The target was the FeoA domain protein from Eubacteriales.

Target sequence: MRSLAQLERDEKCRVERLLLAGDMKRRLMDLGFTKGTTVTCVLCGSGIKAYLVRGAVIALRNEDADKVPVSEIKN

Starting nanobody, numbered sequentially along the chain: EVQLVESGGGLVQPGGSLRLSCVGSGRMSDVVLMGWYRQAPGQEPEFLARILDDGYTDYADSVKGRFTISRDLAKSTVYLQMDYLKPEDTAVYYCNAQRAGGIFEAWGQGTQVTVSS

Co-folded model of the target and the binder:
Amino acid sequence: MRSLAQLERDEKCRVERLLLAGDMKRRLMDLGFTKGTTVTCVLCGSGIKAYLVRGAVIALRNEDADKVPVSEIKN
Amino acid sequence: EVQLVESGGGLVQPGGSLRLSCVGSGRMSDVVLMGWYRQAPGQEPEFLARILDDGYTDYADSVKGRFTISRDLAKSTVYLQMDYLKPEDTAVYYCNAQRAGGIFEAWGQGTQVTVSS
Repeated sequence: MRSLAQLERDEKCRVERLLLAGDMKRRLMDLGFTKGTTVTCVLCGSGIKAYLVRGAVIALRNEDADKVPVSEIKN
Repeated sequence: EVQLVESGGGLVQPGGSLRLSCVGSGRMSDVVLMGWYRQAPGQEPEFLARILDDGYTDYADSVKGRFTISRDLAKSTVYLQMDYLKPEDTAVYYCNAQRAGGIFEAWGQGTQVTVSS
């Protein structure tokens, strides 16, 4: 299963779940990283990416983004 | 706890250039994304450019090829080089900083840029 950390620039996906724990999990859920939410990678660095989610741009380090499984948006 | 101070604004003729600076202080080590925005009177704020802590950049289509975001080797300062300025670039320019996970955004007080003949 792919994770947020594997997105390419401009790629869209749907969040499946959060495998994170603690404060970061709560934080990401509050920002809209919940099952079914569409996320777009808008900027891809080598160890960090920025994501558009519900109108906000949120940067995540790859180590955290790897803990967010995603699915393709079905056509 | 992160403070940002913009400078470098001023009055410039159409076709001119300005370089804006944004100096950060406080807990800058957790900041992973910095960017520039502008707001003209009576308009919504407009995204211009952003830079990740590893140097990757993104630009709004309206400024591509004219504006360049960059940062100091020390990571505490971000610049916006603005070339070929037009009257519609007149606005207050703001610097923004974000930690991973979007938890604390810091904004500067803004610097006025006026493009007029």

All structures and changes in binding described here were predicted, not measured.

## Asp58 to Lys

The first variant replaced the binder's Asp58 with Lys, and predicted binding worsened. In the parent, the best design so far, this CDR2 aspartate formed a salt bridge with target Arg9 and rested against Leu43. The variant could not be placed reliably, perhaps because a longer, positive side chain fitted poorly beside an arginine.

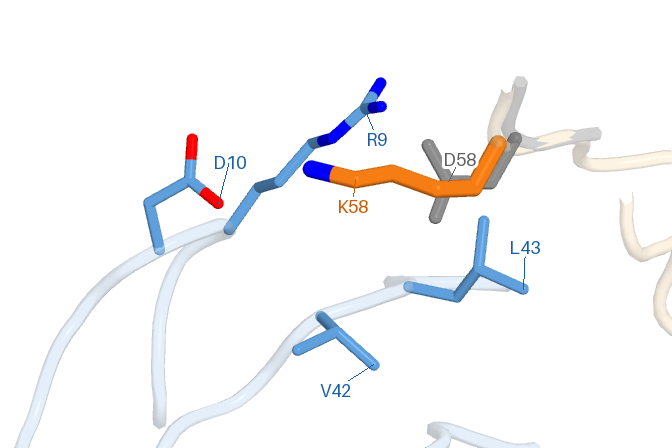
Asp58 to Lys near target Arg9 and Leu43, with the old side chain gray, the new one orange and target residues blue. The close-ups each come from a single predicted structure, whose polar contacts are dashed; the text counts only contacts that most of the models share.

## Gln98 to Ile

Changing Gln98 to Ile in CDR3 appeared to leave modelled affinity lower. Glutamine had hydrogen-bonded to the target backbone at Val57 and Ala59. Isoleucine merely touched Val57, while the binder's Arg50 lost contact with that residue. A hydrocarbon side chain probably could not make up for the missing hydrogen bonds.

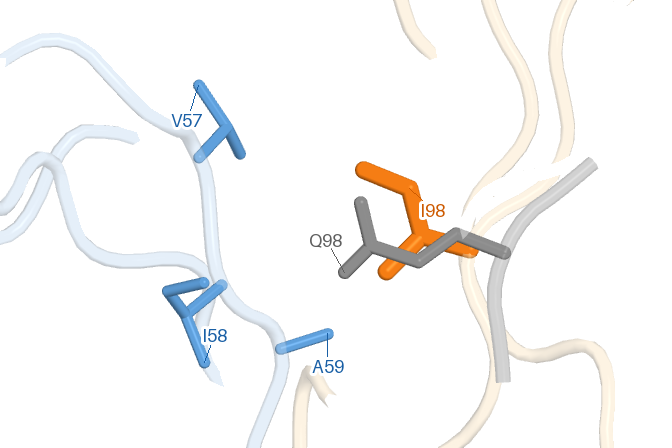
Gln98 to Ile beside target Val57, Ile58 and Ala59.

## Asp53 to Arg, Asp58 to Trp

Predicted affinity after changing Asp53 to Arg and Asp58 to Trp was greatly reduced. Asp53 had only grazed target Ile48 and Arg61, whereas Asp58 had paired with target Arg9. No dependable complex emerged, and the effects of the two replacements could not be separated.

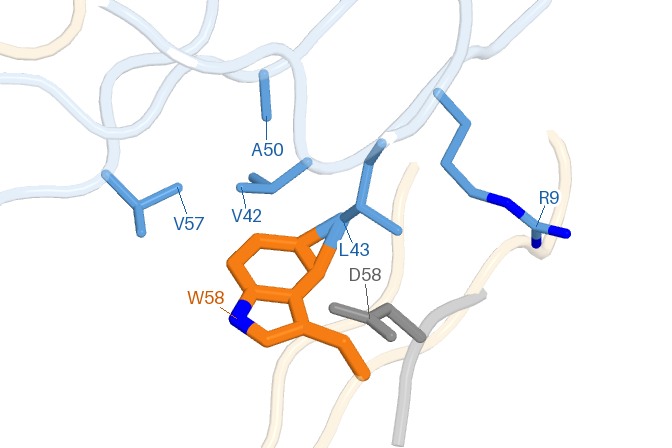
Asp58 to Trp with target Arg9, Leu43 and Val57.

## Leu52 to Trp, Tyr56 to Leu

Combining Leu52 to Trp with Tyr56 to Leu gave what was expected to be a far worse binder. In the parent, these CDR2 residues covered neighboring parts of the target: Leu52 met Leu43 and Ile48, and Tyr56 lay along Leu43, Cys44 and Gly45. The variant's placement was uncertain. Tryptophan may have been too bulky, though it was not tested alone.

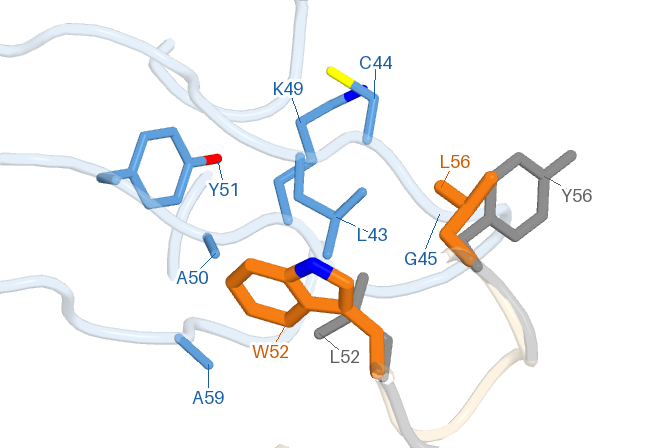
Leu52 to Trp and Tyr56 to Leu, overlaid on the parent's pose near target Leu43, Cys44 and Gly45.

## Arg50 to Phe

Relative to the parent, computed binding moved downward with Arg50 to Phe. This CDR2 arginine had leaned on target Leu43 and Val57, a reminder that charged residues can also make nonpolar contacts. Phenylalanine yielded no convincing complex, suggesting that a rigid ring could not stand in for the flexible chain.

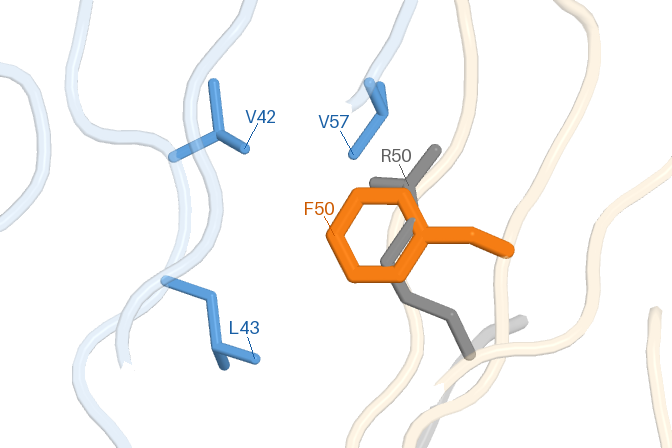
Arg50 to Phe near target Val42, Leu43 and Val57.

## Asp54 to Glu

The takeaway for Asp54 to Glu was that predicted binding improved. Both acids hydrogen-bonded from CDR2 to the backbone and side chain of Ser46, in a target loop. Elsewhere, the backbone of binder Thr57 gained a hydrogen bond to target Arg9, and binder Ala100 met target Arg61. The extra methylene may have let the nanobody settle while keeping hold of the loop. This variant replaced the starting design as the parent.

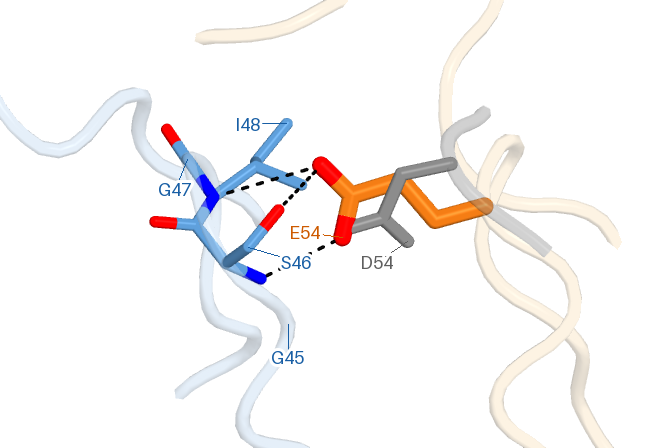
Asp54 to Glu beside target Gly45, Ser46, Gly47 and Ile48.

## Arg50 to Tyr, Gln98 to Trp

Next came Arg50 to Tyr with Gln98 to Trp, and modelled binding worsened sharply. Aromatic rings replaced both the arginine against target Leu43 and Val57 and the glutamine bonded to the target backbone. The variant had no reliable binding geometry, consistent with the earlier losses at each position.

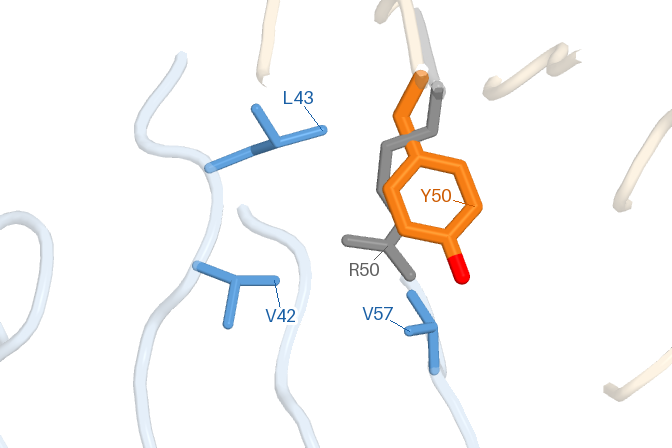
Arg50 to Tyr near target Val42, Leu43 and Val57.

## Tyr56 to Ala

Trimming Tyr56 to Ala seemed to leave predicted affinity about where it was. The ring had rested on target Cys44 and Gly45, while alanine only brushed Leu43 and Cys44. Despite its size, the tyrosine apparently contributed little overall. The parent was kept.

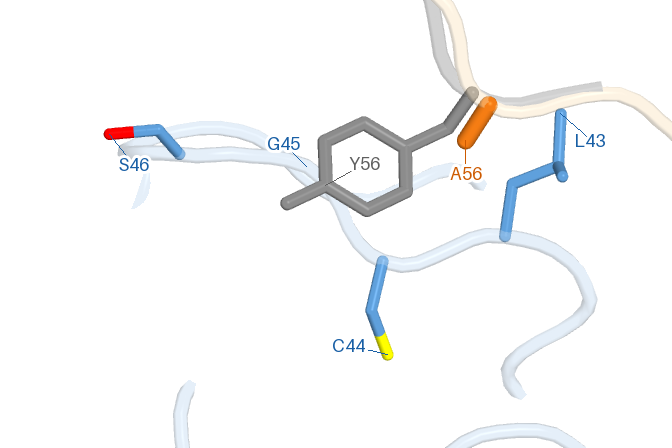
Tyr56 to Ala alongside target Leu43, Cys44 and Gly45.

## Leu52 to Phe

Computed affinity after Leu52 to Phe was much reduced. Leucine had nestled against target Leu43 and Ile48, but the variant could not be positioned with confidence. Since both side chains are hydrophobic, size and shape probably mattered, as the earlier tryptophan variant had also hinted.

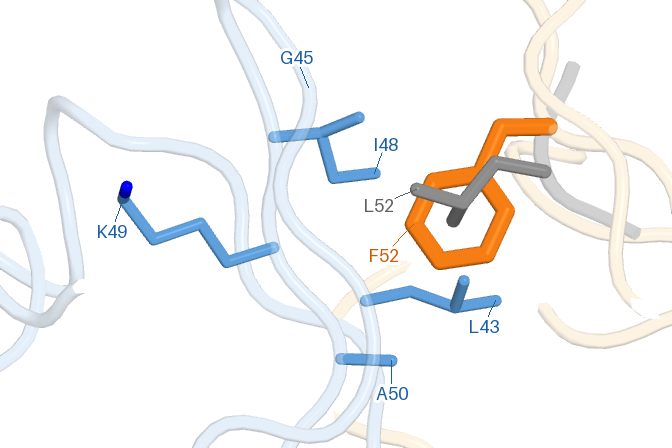
Leu52 to Phe near target Leu43, Ile48 and Ala50.

## Gly101 to Ser

Gly101 to Ser was predicted to be a roughly neutral change. This CDR3 position kept its backbone hydrogen bond to the backbone of target Ala59, and serine added a contact with Met24 in a target helix. The extra contact brought no evident benefit, so glycine stayed.

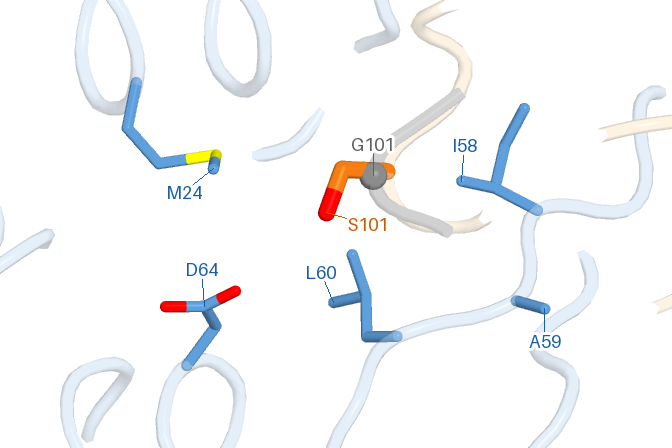
Gly101 to Ser near target Met24 and Ala59.

## Gln98 to Trp, Gly101 to Val

With Gln98 to Trp and Gly101 to Val, modelled binding fell far below the parent's. Both original residues had hydrogen-bonded to the target strand carrying Ala59, and no trustworthy complex was found without them. Losing the glutamine was a plausible cause, but valine's share remained unknown.

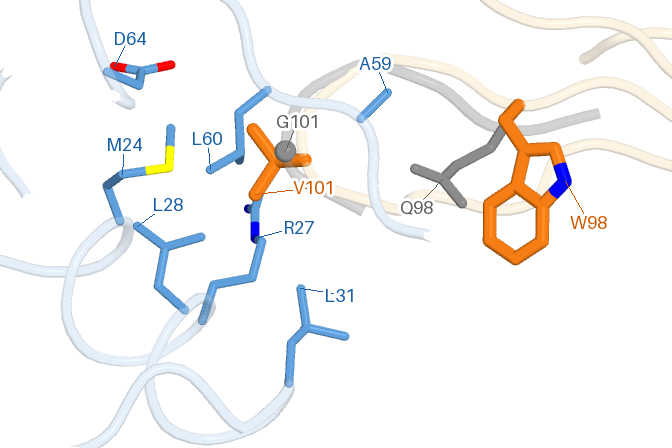
Gln98 to Trp and Gly101 to Val with target Met24, Arg27 and Ala59.

## Asp53 to Ile

For Asp53 to Ile, the upshot was better predicted binding. In the parent, this CDR2 aspartate had no consistent target contact. Isoleucine only skimmed target Ile48, and binder Tyr56 lost its contact with target Cys44, so the contacts did not explain the gain. Ile53 joined Glu54 in the new parent.

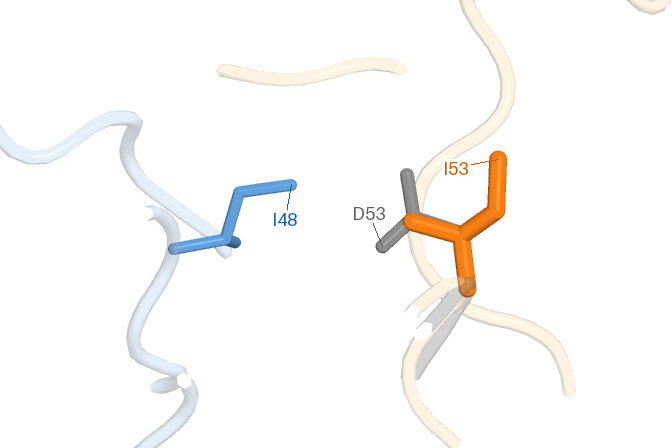
Asp53 to Ile beside target Ile48.

## Tyr56 to Gln, Ile103 to Pro

This variant paired Tyr56 to Gln with Ile103 to Pro, and computed binding improved. Position 56 shifted its contact from target Gly45 to Cys44, while position 103, in CDR3, traded target Arg27 for Leu31. Binder Glu54 also came to rest on target Ile48. Proline may have stiffened the loop in a useful shape, but neither replacement could be credited alone. Both were carried forward.

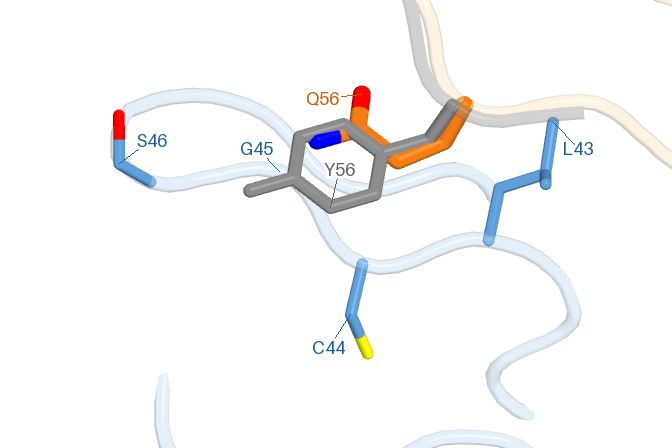
Tyr56 to Gln alongside target Leu43, Cys44 and Gly45.

## Asp58 to Tyr

Asp58 to Tyr appeared to leave predicted affinity far lower. Tyrosine still touched target Leu43, but the salt bridge to target Arg9 disappeared, and binder Arg50 lost its own contact with Leu43. The large ring may have disturbed the packing around that leucine.

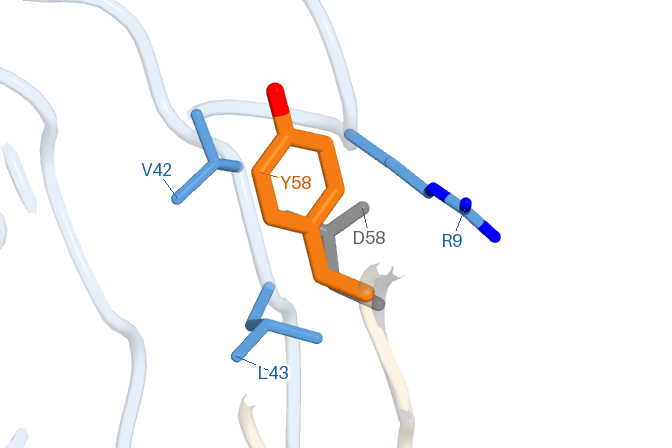
Asp58 to Tyr near target Arg9, Val42 and Leu43.

## Leu33 to Phe

Modelled affinity after Leu33 to Phe, in CDR1, dropped steeply. Leucine had sat against target Ala59, and phenylalanine reached both Ala59 and Val57. The contacts alone did not account for the loss, although the ring may have been too large to sit comfortably against this strand.

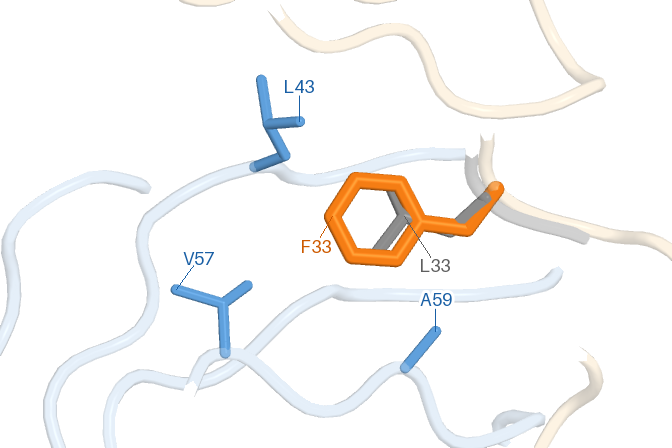
Leu33 to Phe with target Leu43, Val57 and Ala59.

## Asp58 to Asn

Asp58 to Asn was expected to bind about as well as the parent. Asparagine kept the contact with target Leu43 and gave up the salt bridge to Arg9. Set beside the lysine and tyrosine variants, this suggested that compact size mattered more here than negative charge. Aspartate was retained.

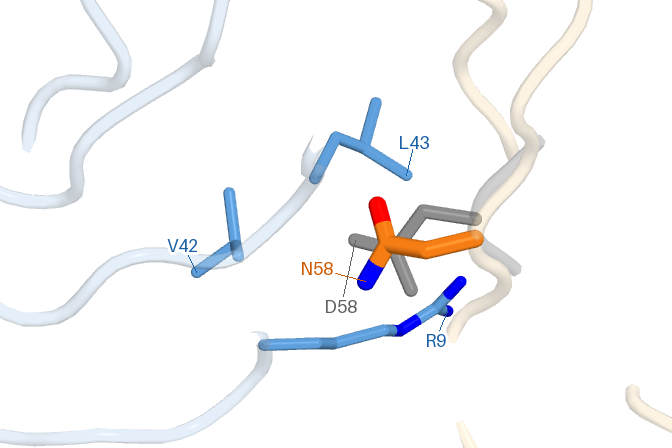
Asp58 to Asn near target Arg9, Val42 and Leu43.

## Ile53 to Ser

Computed binding moved neither clearly up nor down with Ile53 to Ser. Both residues made only glancing contact with target Ile48, while binder Glu54 and Gln56 gained packing against target Ser46 and Gly45, respectively. The earlier gain at position 53 may therefore have come from removing aspartate more than from adding a hydrophobic group. The parent kept isoleucine.

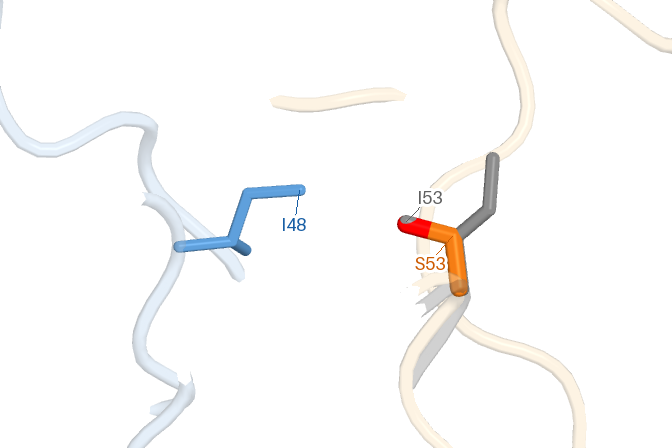
Ile53 to Ser beside target Ile48.

## Gly101 to Lys

The result for Gly101 to Lys was improved predicted binding. Lysine made no lasting target contact, and the backbone hydrogen bond to target Ala59 was lost, as was binder Asp58's salt bridge to target Arg9. Instead, CDR1 engaged more fully: Ser29's backbone hydrogen-bonded to target Arg61, Asp30 formed a salt bridge with the same arginine, and Val32 reached target Ala59. The benefit was probably indirect, through a shift in how the loops sat. Lys101 was kept.

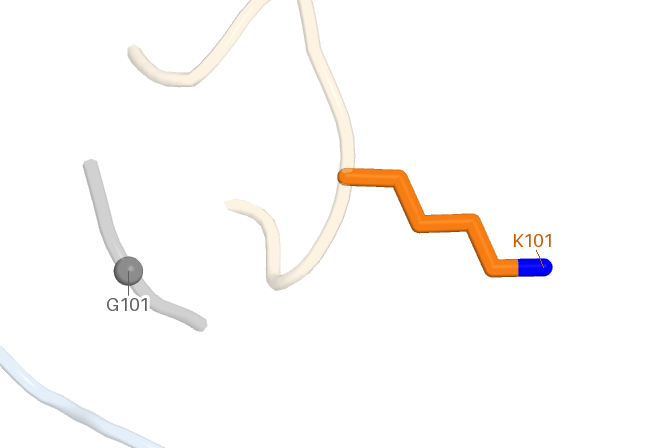
Gly101 to Lys, with the parent overlaid on the new pose and no target residue close enough to be drawn.

## What the predictions favored

The best design carried Asp53 to Ile, Asp54 to Glu, Tyr56 to Gln, Gly101 to Lys and Ile103 to Pro. It was predicted to bind far better than the starting nanobody, with a confidently modelled interface.

Final sequence: EVQLVESGGGLVQPGGSLRLSCVGSGRMSDVVLMGWYRQAPGQEPEFLARILIEGQTDYADSVKGRFTISRDLAKSTVYLQMDYLKPEDTAVYYCNAQRAKGPFEAWGQGTQVTVSS

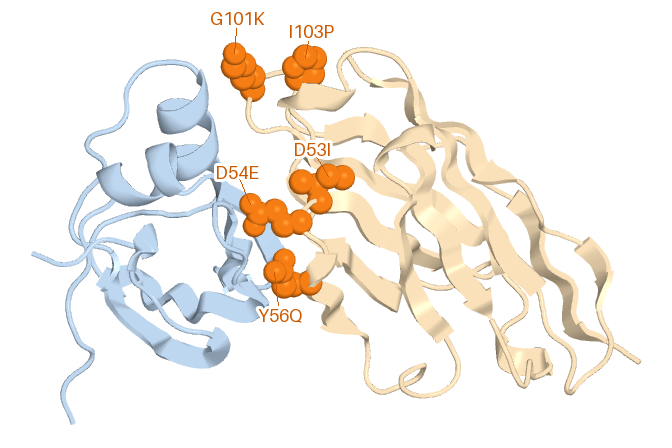
The final complex, with the target pale blue, the binder pale orange and side chains that differ from the start shown as orange spheres.

The predictions favored nonaromatic side chains over the target's hydrophobic strand residues Leu43, Ile48, Val57 and Ala59. The binder covered these with Val32, Leu33, Arg50 and Leu52, helped by a compact Asp or Asn at position 58.

Around that patch, they favored polar groups able to reach the target backbone: Gln98 for the strand at Val57 and Ala59, and Glu54 for the loop at Ser46 and Gly47. In the final complex, binder Ser29, Asp30 and Ala100 also engaged target Arg61, and binder Phe104 lay against target Asp23, Met24 and Arg27.

Binder position 56 tolerated smaller side chains, while 53 favored Ile or Ser over Asp and 101 favored Lys, despite little direct contact from either site. The changes to avoid were replacing Gln98 with a hydrophobic residue, putting lysine at 58, and introducing aromatic rings at 33, 50, 52 or 58. Every variant containing one of these was predicted to bind worse than its parent.